Substitutions in a nanobody modelled against SecC

Our target was the zinc chelation protein SecC from Gammaproteobacteria.

Target sequence: MTPDAIDSDVKKLIELLGTNTMPVYLDVKPEPYSQVVGCFPAVKEKISRDGGTQELGWQIWKTDIIVEAEFHAVWKSPDGKLIDITPKQISVPRILFLPAPGEKYNGSQVDNIRINITQNRLVDDFVEISKAIFRIENKGDRAFEYELKLNGQEAHIHETLNQMKTALYVMIMQGLSRNSPCFCQSGKKYKHCHGNKLDKALNRI

Starting nanobody, numbered sequentially along the chain: DVQLQASGGGSVQAGGSLRLSCVASQNIDTFELLGWYRQVPGSQRERVALIYKTLTAYAGSVEGRFTISRDNAKNSIYLQMNNLKPEDSAVYYCRAQGYGDYWGQGTQVTVSS

Predicted structure:
């Protein structure tokens, strides 16, 4: 959720992003015409109605397992105030926003950037699976479309990756590790089962 | 779209029990991850319990006291809450994730000392 402070985990993410800007807390004041995950259309509509400009950057989230940057647009009022007019899946009064004035939005989806803030290597695997899902969802022209259409092989891989992501998430929340039984119930440790497959796919071994 | 109807909240004394229910308007087999969350006014919504197939996870503050379960035949998700404490007082929301991400409207739980 919104970080309570700009702590060492948040600073590491900001450094990785490399914007050379300062993060700022700003208010979330959803407009009636805006939708969750629809920040670019919402800001465009706001400008058309009330003037101002679009400000691109990263909204920063922190959980107990990761810090995460999500590419985002906010509204800059004519008098220079930054306001987030996009509703969130879980209502929050503010976000932590990192301006990225050198970035441009070309209409394609942009993947989140995630850093594991734990000692649990399952979190690293969860992050890598999340990247793989994004790549298959946004391959080629799909990156510019809102409706996902996959062929049979892609659909199977996508479903398998989502199942693995979900299983890893619950294992992590349960406090399990790569040394714990695999989610597939093969009787093997995860690191010798699905974790081994992932290690090979990621060229770790 | 899918609607989730949460129920079973109420007022109980500390040490008491409640069972929350969440009924889906469609077959819950289409959702892979099911859960319960809670929110106290002025705080962010927090994860309480998750279930995925046979895997479960609990927040540390409720582990050993709360049990999440599902009944696919009834399209229902449950949260059995035992040995309730005043700090468990919150609005409890069920969540279903799969091809969509859906929330129940919430049910109030109030635990008095």
């Amino acid at each position: 959720m919104t970080p309570d402070a700009i702590d060492s985990d948040v600073k590491k993410l900001i450094e990785l992003l490399g914007t050379n800007t300062m993060p700022v807390y700003l208010d979330v004041k959803p407009e009636p015409y805006s939708q969750v995950v629809g920040c670019f259309p919402a800001v465009k509509e706001k400008i058309s109605r009330d003037g101002g400009t679009q400000e691109l950057g990263w909204q920063i989230w922190k959980t107990d397992i990761i810090v995460e940057a999500e590419f985002h647009a906010v509204w800059k009022s004519p008098d220079g105030k930054l306001i987030d007019i996009t509703p969130k899946q879980i209502s929050v009064p503010r976000i932590l926003f990192l301006p990225a004035p050198g970035e441009k939005y070309n209409g394609s989806q942009v993947d989140n950037i995630r850093i594991n803030i734990t000692q649990n290597r399952l979190v690293d695997d969860f992050v890598e699976i999340s990247k793989a899902i994004f790549r298959i969802e946004n391959k080629g022209d799909r990156a510019f479309e809102y409706e996902l259409k996959l062929n049979g092989q892609e659909a199977h891989i996508h479903e398998t990756l989502n199942q693995m992501k979900t299983a890893l998430y619950v294992m992590i929340m349960q406090g399990l590790s790569r040394n714990s039984p695999c989610f597939c119930q093969s009787g093997k440790k995860y690191k010798h089962c699905h974790g081994n497959k992932l290690d090979k796919a990621l060229n770790r071994i | 779209d899918v609607q989730l109807q949460a129920s079973g909240g109420g007022s109980v004394q500390a040490g008491g029990s409640l069972r929350l229910s969440c009924v889906a308007s469609q077959n819950i087999d289409t959702f892979e991850l099911l859960g319960w969350y809670r929110q106290v006014p002025g705080s962010q919504r927090e994860r309480v319990a998750l279930i995925y197939k046979t895997l479960t996870a609990y927040a540390g503050s409720v582990e050993g006291r709360f049990t999440i379960s599902r009944d696919n035949a009834k399209n229902s998700i449950y949260l059995q809450m035992n040995n309730l404490k005043p700090e468990d007082s919150a609005v409890y929301y069920c969540r279903a994730q799969g091809y969509g991400d859906y929330w129940g409207q919430g049910t109030q739980v109030t635990v008095s000392s």

Every structure and binding outcome here came from prediction, and nothing was measured.

Mutant 1. We began with D101F in the binder's CDR3, where the aspartate rested against target Q89. What D101F did, basically, was leave predicted binding about where it was. The phenylalanine also lay against Q89, and binder T56 gained a backbone hydrogen bond to target Q174. So a negative charge seemed dispensable here. The starting design remained the parent, meaning the best design so far.

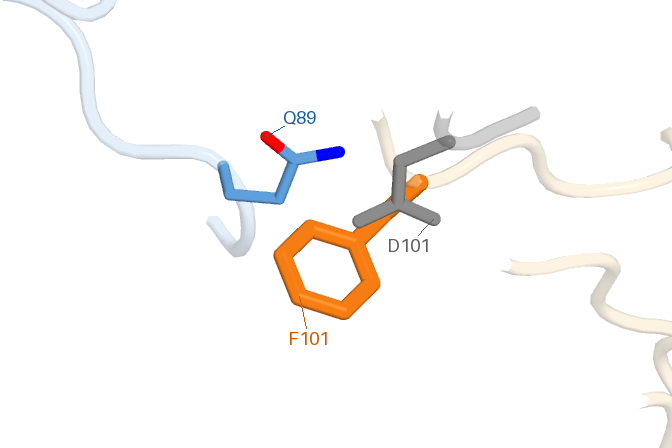
D101F beside target Q89, with the old side chain gray, the new one orange and target residues blue. Here and below, any dashes link polar atoms that lie close in one sampled model; the discussion ignores those that don't recur across predictions.

Mutant 2. Next came Y52E with Y58I, both in CDR2. Y52 hydrogen-bonded to the backbone of target Q163 and covered T166, A167 and V170, while Y58 only grazed target M173. For predicted binding, the pair was very harmful. No reliable complex emerged, and both were dropped. A charged glutamate plausibly suited that largely nonpolar patch poorly, but we couldn't separate its effect from that of Y58I.

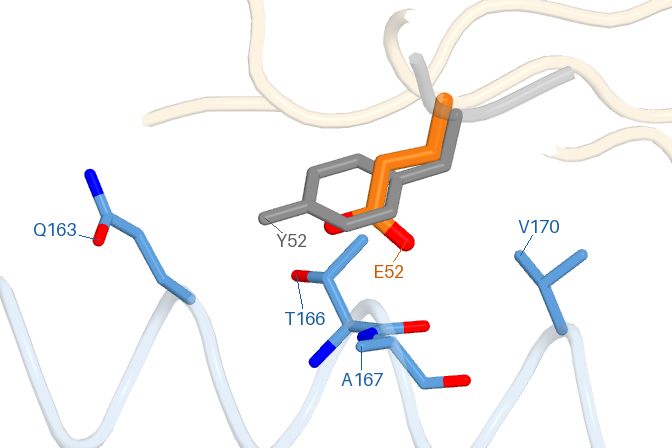
Y52E, overlaid on the earlier design's pose, with target Q163, T166, A167 and V170.

Mutant 3. A57T changed a CDR2 alanine that sat against target M173 and Q174. Its effect on predicted binding, judged against the parent, was a large reduction. The binder could no longer be placed with confidence, so the alanine stayed. Threonine branches right beside the backbone, which may have been awkward so close to the target's helix.

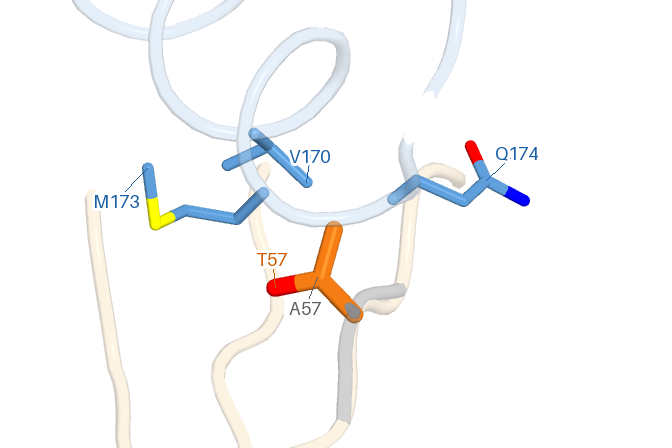
A57T, overlaid on the earlier design's pose, with target V170, M173 and Q174.

Mutant 4. Here L33V in CDR1 came with Y52R in CDR2. L33 touched target T166 and Y169, and Y52 had its bond to Q163 and its contacts with T166, A167 and V170. This set underperformed the parent by a wide margin in the prediction. It gave no trustworthy pose and was discarded. Valine shortens the reach, and arginine puts a charge where a ring had been, so either could have disturbed the packing.

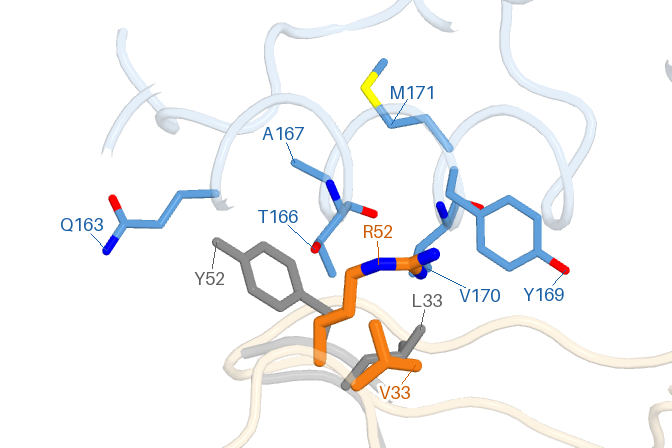
L33V and Y52R, overlaid on the earlier design's pose, with target Q163, T166, A167, Y169, V170 and M171.

Mutant 5. We then had L55V with Y58N, both in CDR2. L55 lay on target A167 and V170, and Y58 just brushed M173. Versus the parent, this mutant was predicted to be much the weaker binder. Its position on the target was uncertain, and neither substitution was kept. Valine may have been too short for the hydrophobic patch, though losing the ring at 58 could also have mattered.

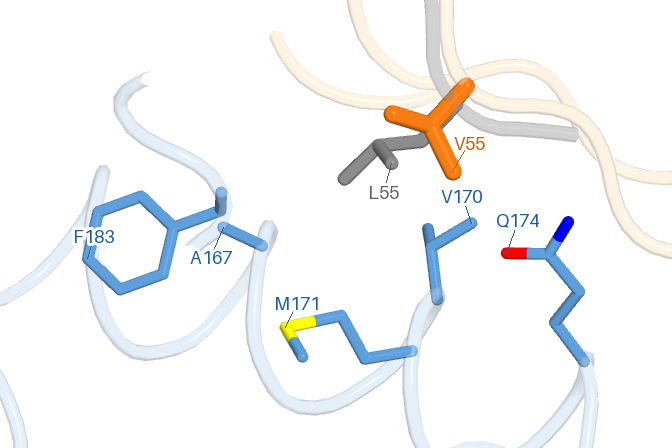
L55V, overlaid on the earlier design's pose, with target A167, V170, M171, Q174 and F183.

Mutant 6. L55M, on its own, replaced that same leucine over target A167 and V170. In this binder, it boosted predicted binding. The methionine touched V170 and reached on to M171 and F183. Elsewhere, binder T56 gained a backbone hydrogen bond to target Q174, while binder T54 lost its bond to target Q185. A longer, flexible hydrophobic side chain probably fitted this surface more fully. This mutant became the parent.

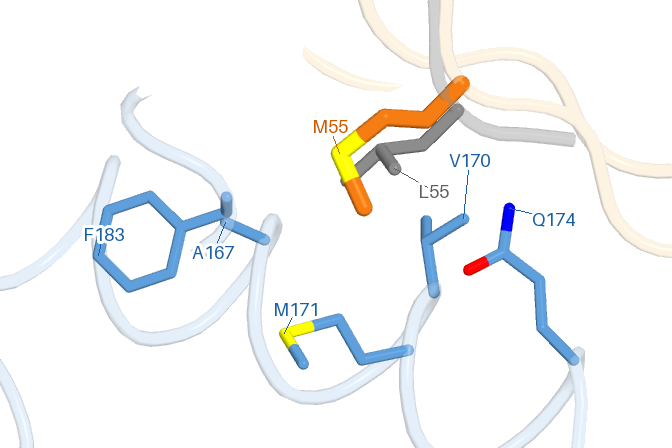
L55M with target A167, V170, M171, Q174 and F183.

Mutant 7. A57Q took us back to the CDR2 alanine, which in this parent touched target M173. What A57Q did, basically, was cut predicted binding sharply. There was no convincing pose, and we kept the alanine. Perhaps a polar amide was a poor partner for methionine, but without a dependable structure that was only a guess.

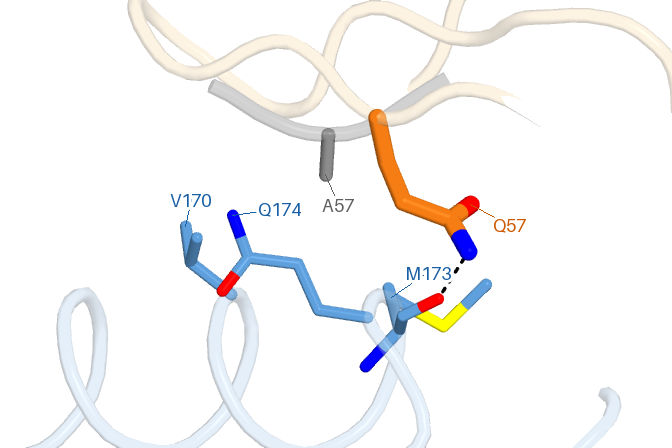
A57Q with target V170, M173 and Q174.

Mutant 8. D101N turned the CDR3 aspartate lying against target Q89 into its amide. For binding to the target, it was predicted to be very harmful. No well-defined complex was found, so it was dropped. Now, phenylalanine had removed the same charge with little consequence, albeit in the earlier parent. The contacts didn't explain the difference.

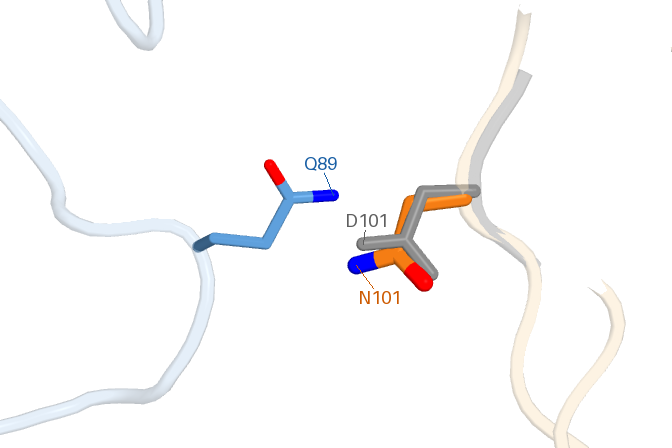
D101N, overlaid on the earlier design's pose, with target Q89.

Mutant 9. This one combined Y52F in CDR2 with Q97E in CDR3. Y52 hydrogen-bonded to the backbone of target Q163 and lay on T166 and A167, whereas Q97 had no lasting contact with the target. Judged against the parent, the effect on predicted binding was an improvement. F52 packed against Q163, T166 and A167, E97 made no consistent contact, and binder M55 lost touch with target M171. So the ring apparently served without its hydroxyl, although we couldn't assign the gain to either substitution alone. Both went into the new parent.

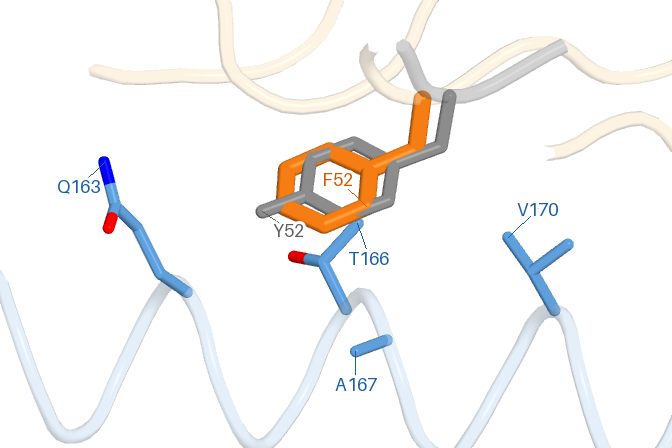
Y52F with target Q163, T166, A167 and V170.

Mutant 10. E32L in CDR1 was paired with K53E in CDR2. E32 touched target N162, Q163 and T166 and hydrogen-bonded to the Q163 backbone, while K53 barely reached Q163. In the prediction, this set underperformed the parent. L32 kept the contacts with N162 and T166, but E53 made no stable contact. Losing the hydrogen bond at 32 or reversing the charge at 53 might have been responsible. The parent stayed as it was.

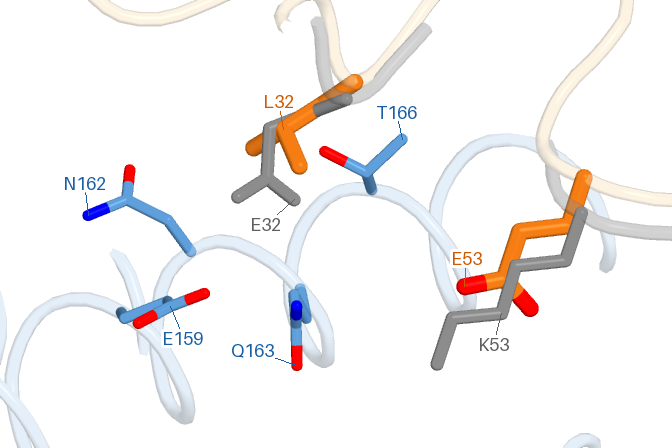
E32L and K53E with target E159, N162, Q163 and T166.

Mutant 11. Then we had E32L alone, replacing the same glutamate at target N162, Q163 and T166. Versus the parent, this was predicted to be the stronger binder. L32 rested on N162 and T166, binder K53 gained a hydrogen bond to target Q163, and binder Y99 settled against target H158. In the starting design, E32 had sat near target E159, so leucine may have relieved a repulsion between like charges while preserving packing. The comparison also pointed to K53E as the liability in the previous mutant. E32L was carried forward.

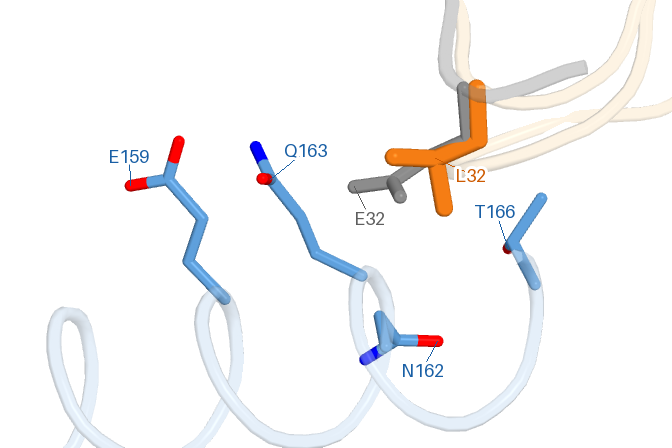
E32L with target E159, N162, Q163 and T166.

Mutant 12. L50F changed a CDR2 leucine that lay against target Y169 and M173. In this binder, it greatly reduced predicted binding. The complex could not be modelled with confidence, and leucine stayed. Both side chains are hydrophobic, so the likelier problem was shape, with a rigid ring crowding a space that leucine fitted.

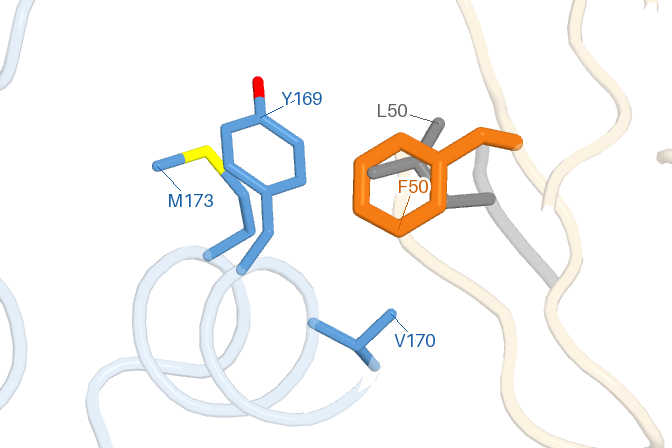
L50F with target Y169, V170 and M173.

Mutant 13. A57Y replaced the CDR2 alanine, now touching both target M173 and Q174. What A57Y did, basically, was leave predicted binding roughly unchanged. The tyrosine contacted M173 but no longer Q174. Size alone, then, was unlikely to explain the threonine and glutamine results, though those had different parents. An aromatic ring may simply have been an acceptable neighbour for methionine. The parent kept its alanine.

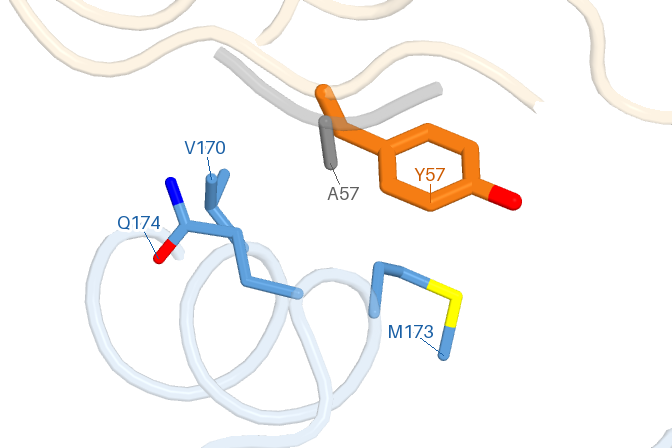
A57Y with target V170, M173 and Q174.

Mutant 14. Y99H altered the CDR3 tyrosine that leaned on target H158 and N162. For predicted binding, it was essentially inconsequential. The histidine gave up those contacts and hydrogen-bonded to target E159, so a polar interaction seemed to make up for the lost packing. We stayed with the parent.

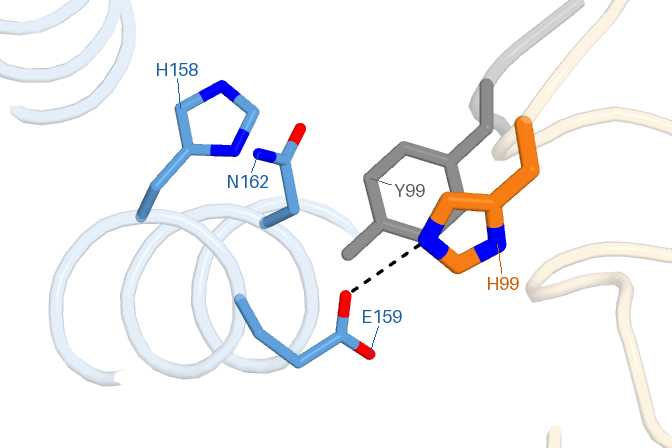
Y99H with target H158, E159 and N162.

Mutant 15. M55W came with T56H, both in CDR2. M55 covered target A167, V170 and F183, and the backbone of T56 hydrogen-bonded to target Q174. The effect on predicted binding, against the parent, was a large reduction. No credible pose emerged, and both were rejected. Tryptophan may have been too bulky, or histidine may have shifted the loop, and this pair couldn't tell us which.

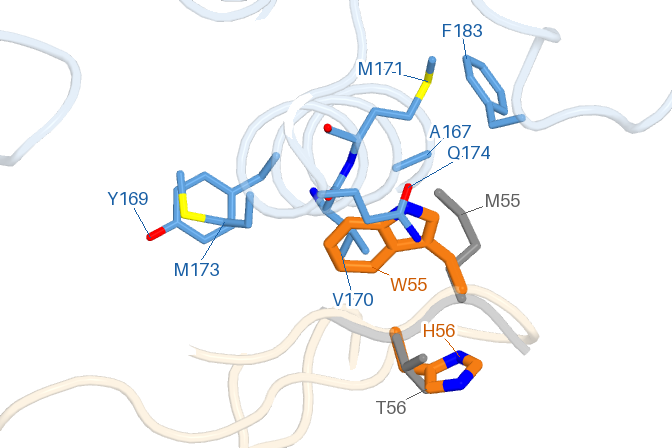
M55W and T56H, overlaid on the earlier design's pose, with target A167, Y169, V170, M171, M173, Q174 and F183.

The best design overall was therefore mutant 11, carrying E32L, Y52F, L55M and Q97E. It was predicted to bind far better than the starting nanobody, with a confidently modelled interface.

Final sequence: DVQLQASGGGSVQAGGSLRLSCVASQNIDTFLLLGWYRQVPGSQRERVALIFKTMTAYAGSVEGRFTISRDNAKNSIYLQMNNLKPEDSAVYYCRAEGYGDYWGQGTQVTVSS

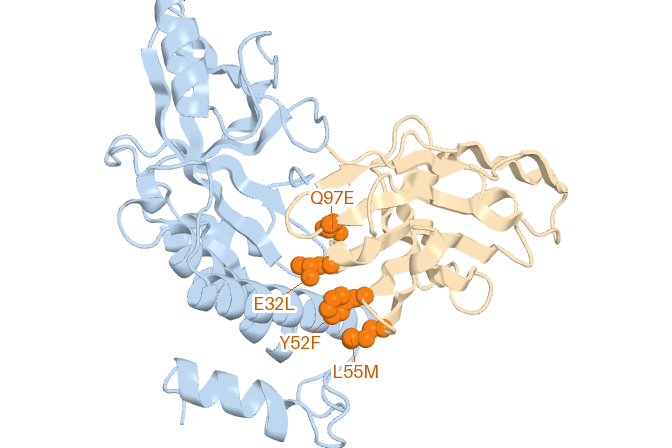
The whole final complex, with the target pale blue, the binder pale orange and side chains that differ from the start as orange spheres.

So what did this target want from a binder? The predictions favored well-fitted hydrophobic side chains along its helical surface from H158 to Q174. That meant binder L32 on target N162 and T166, L33 on T166 and Y169, and L50 on Y169 and M173. It also meant an aromatic ring at binder 52 over Q163, T166 and A167, and flexible M55 reaching A167, V170 and F183. Alanine or tyrosine served at binder 57, and tyrosine or histidine at 99.

Polar contacts completed the modelled interface, with binder K53 bonding to target Q163, the T56 backbone to Q174, and the D101 backbone to Q89. In the framework, binder R47 formed a salt bridge with target D64 and contacted Y169 and M173, while Q44 and W103 touched target M1 and I90. Those framework positions were never varied.

The predictions argued against glutamate at binder 32 or 53, phenylalanine at 50, threonine or glutamine at 57, and asparagine at 101. More tentatively, because these came only in pairs, they also disfavored a charge at 52, valine at 33 or 55, and tryptophan at 55.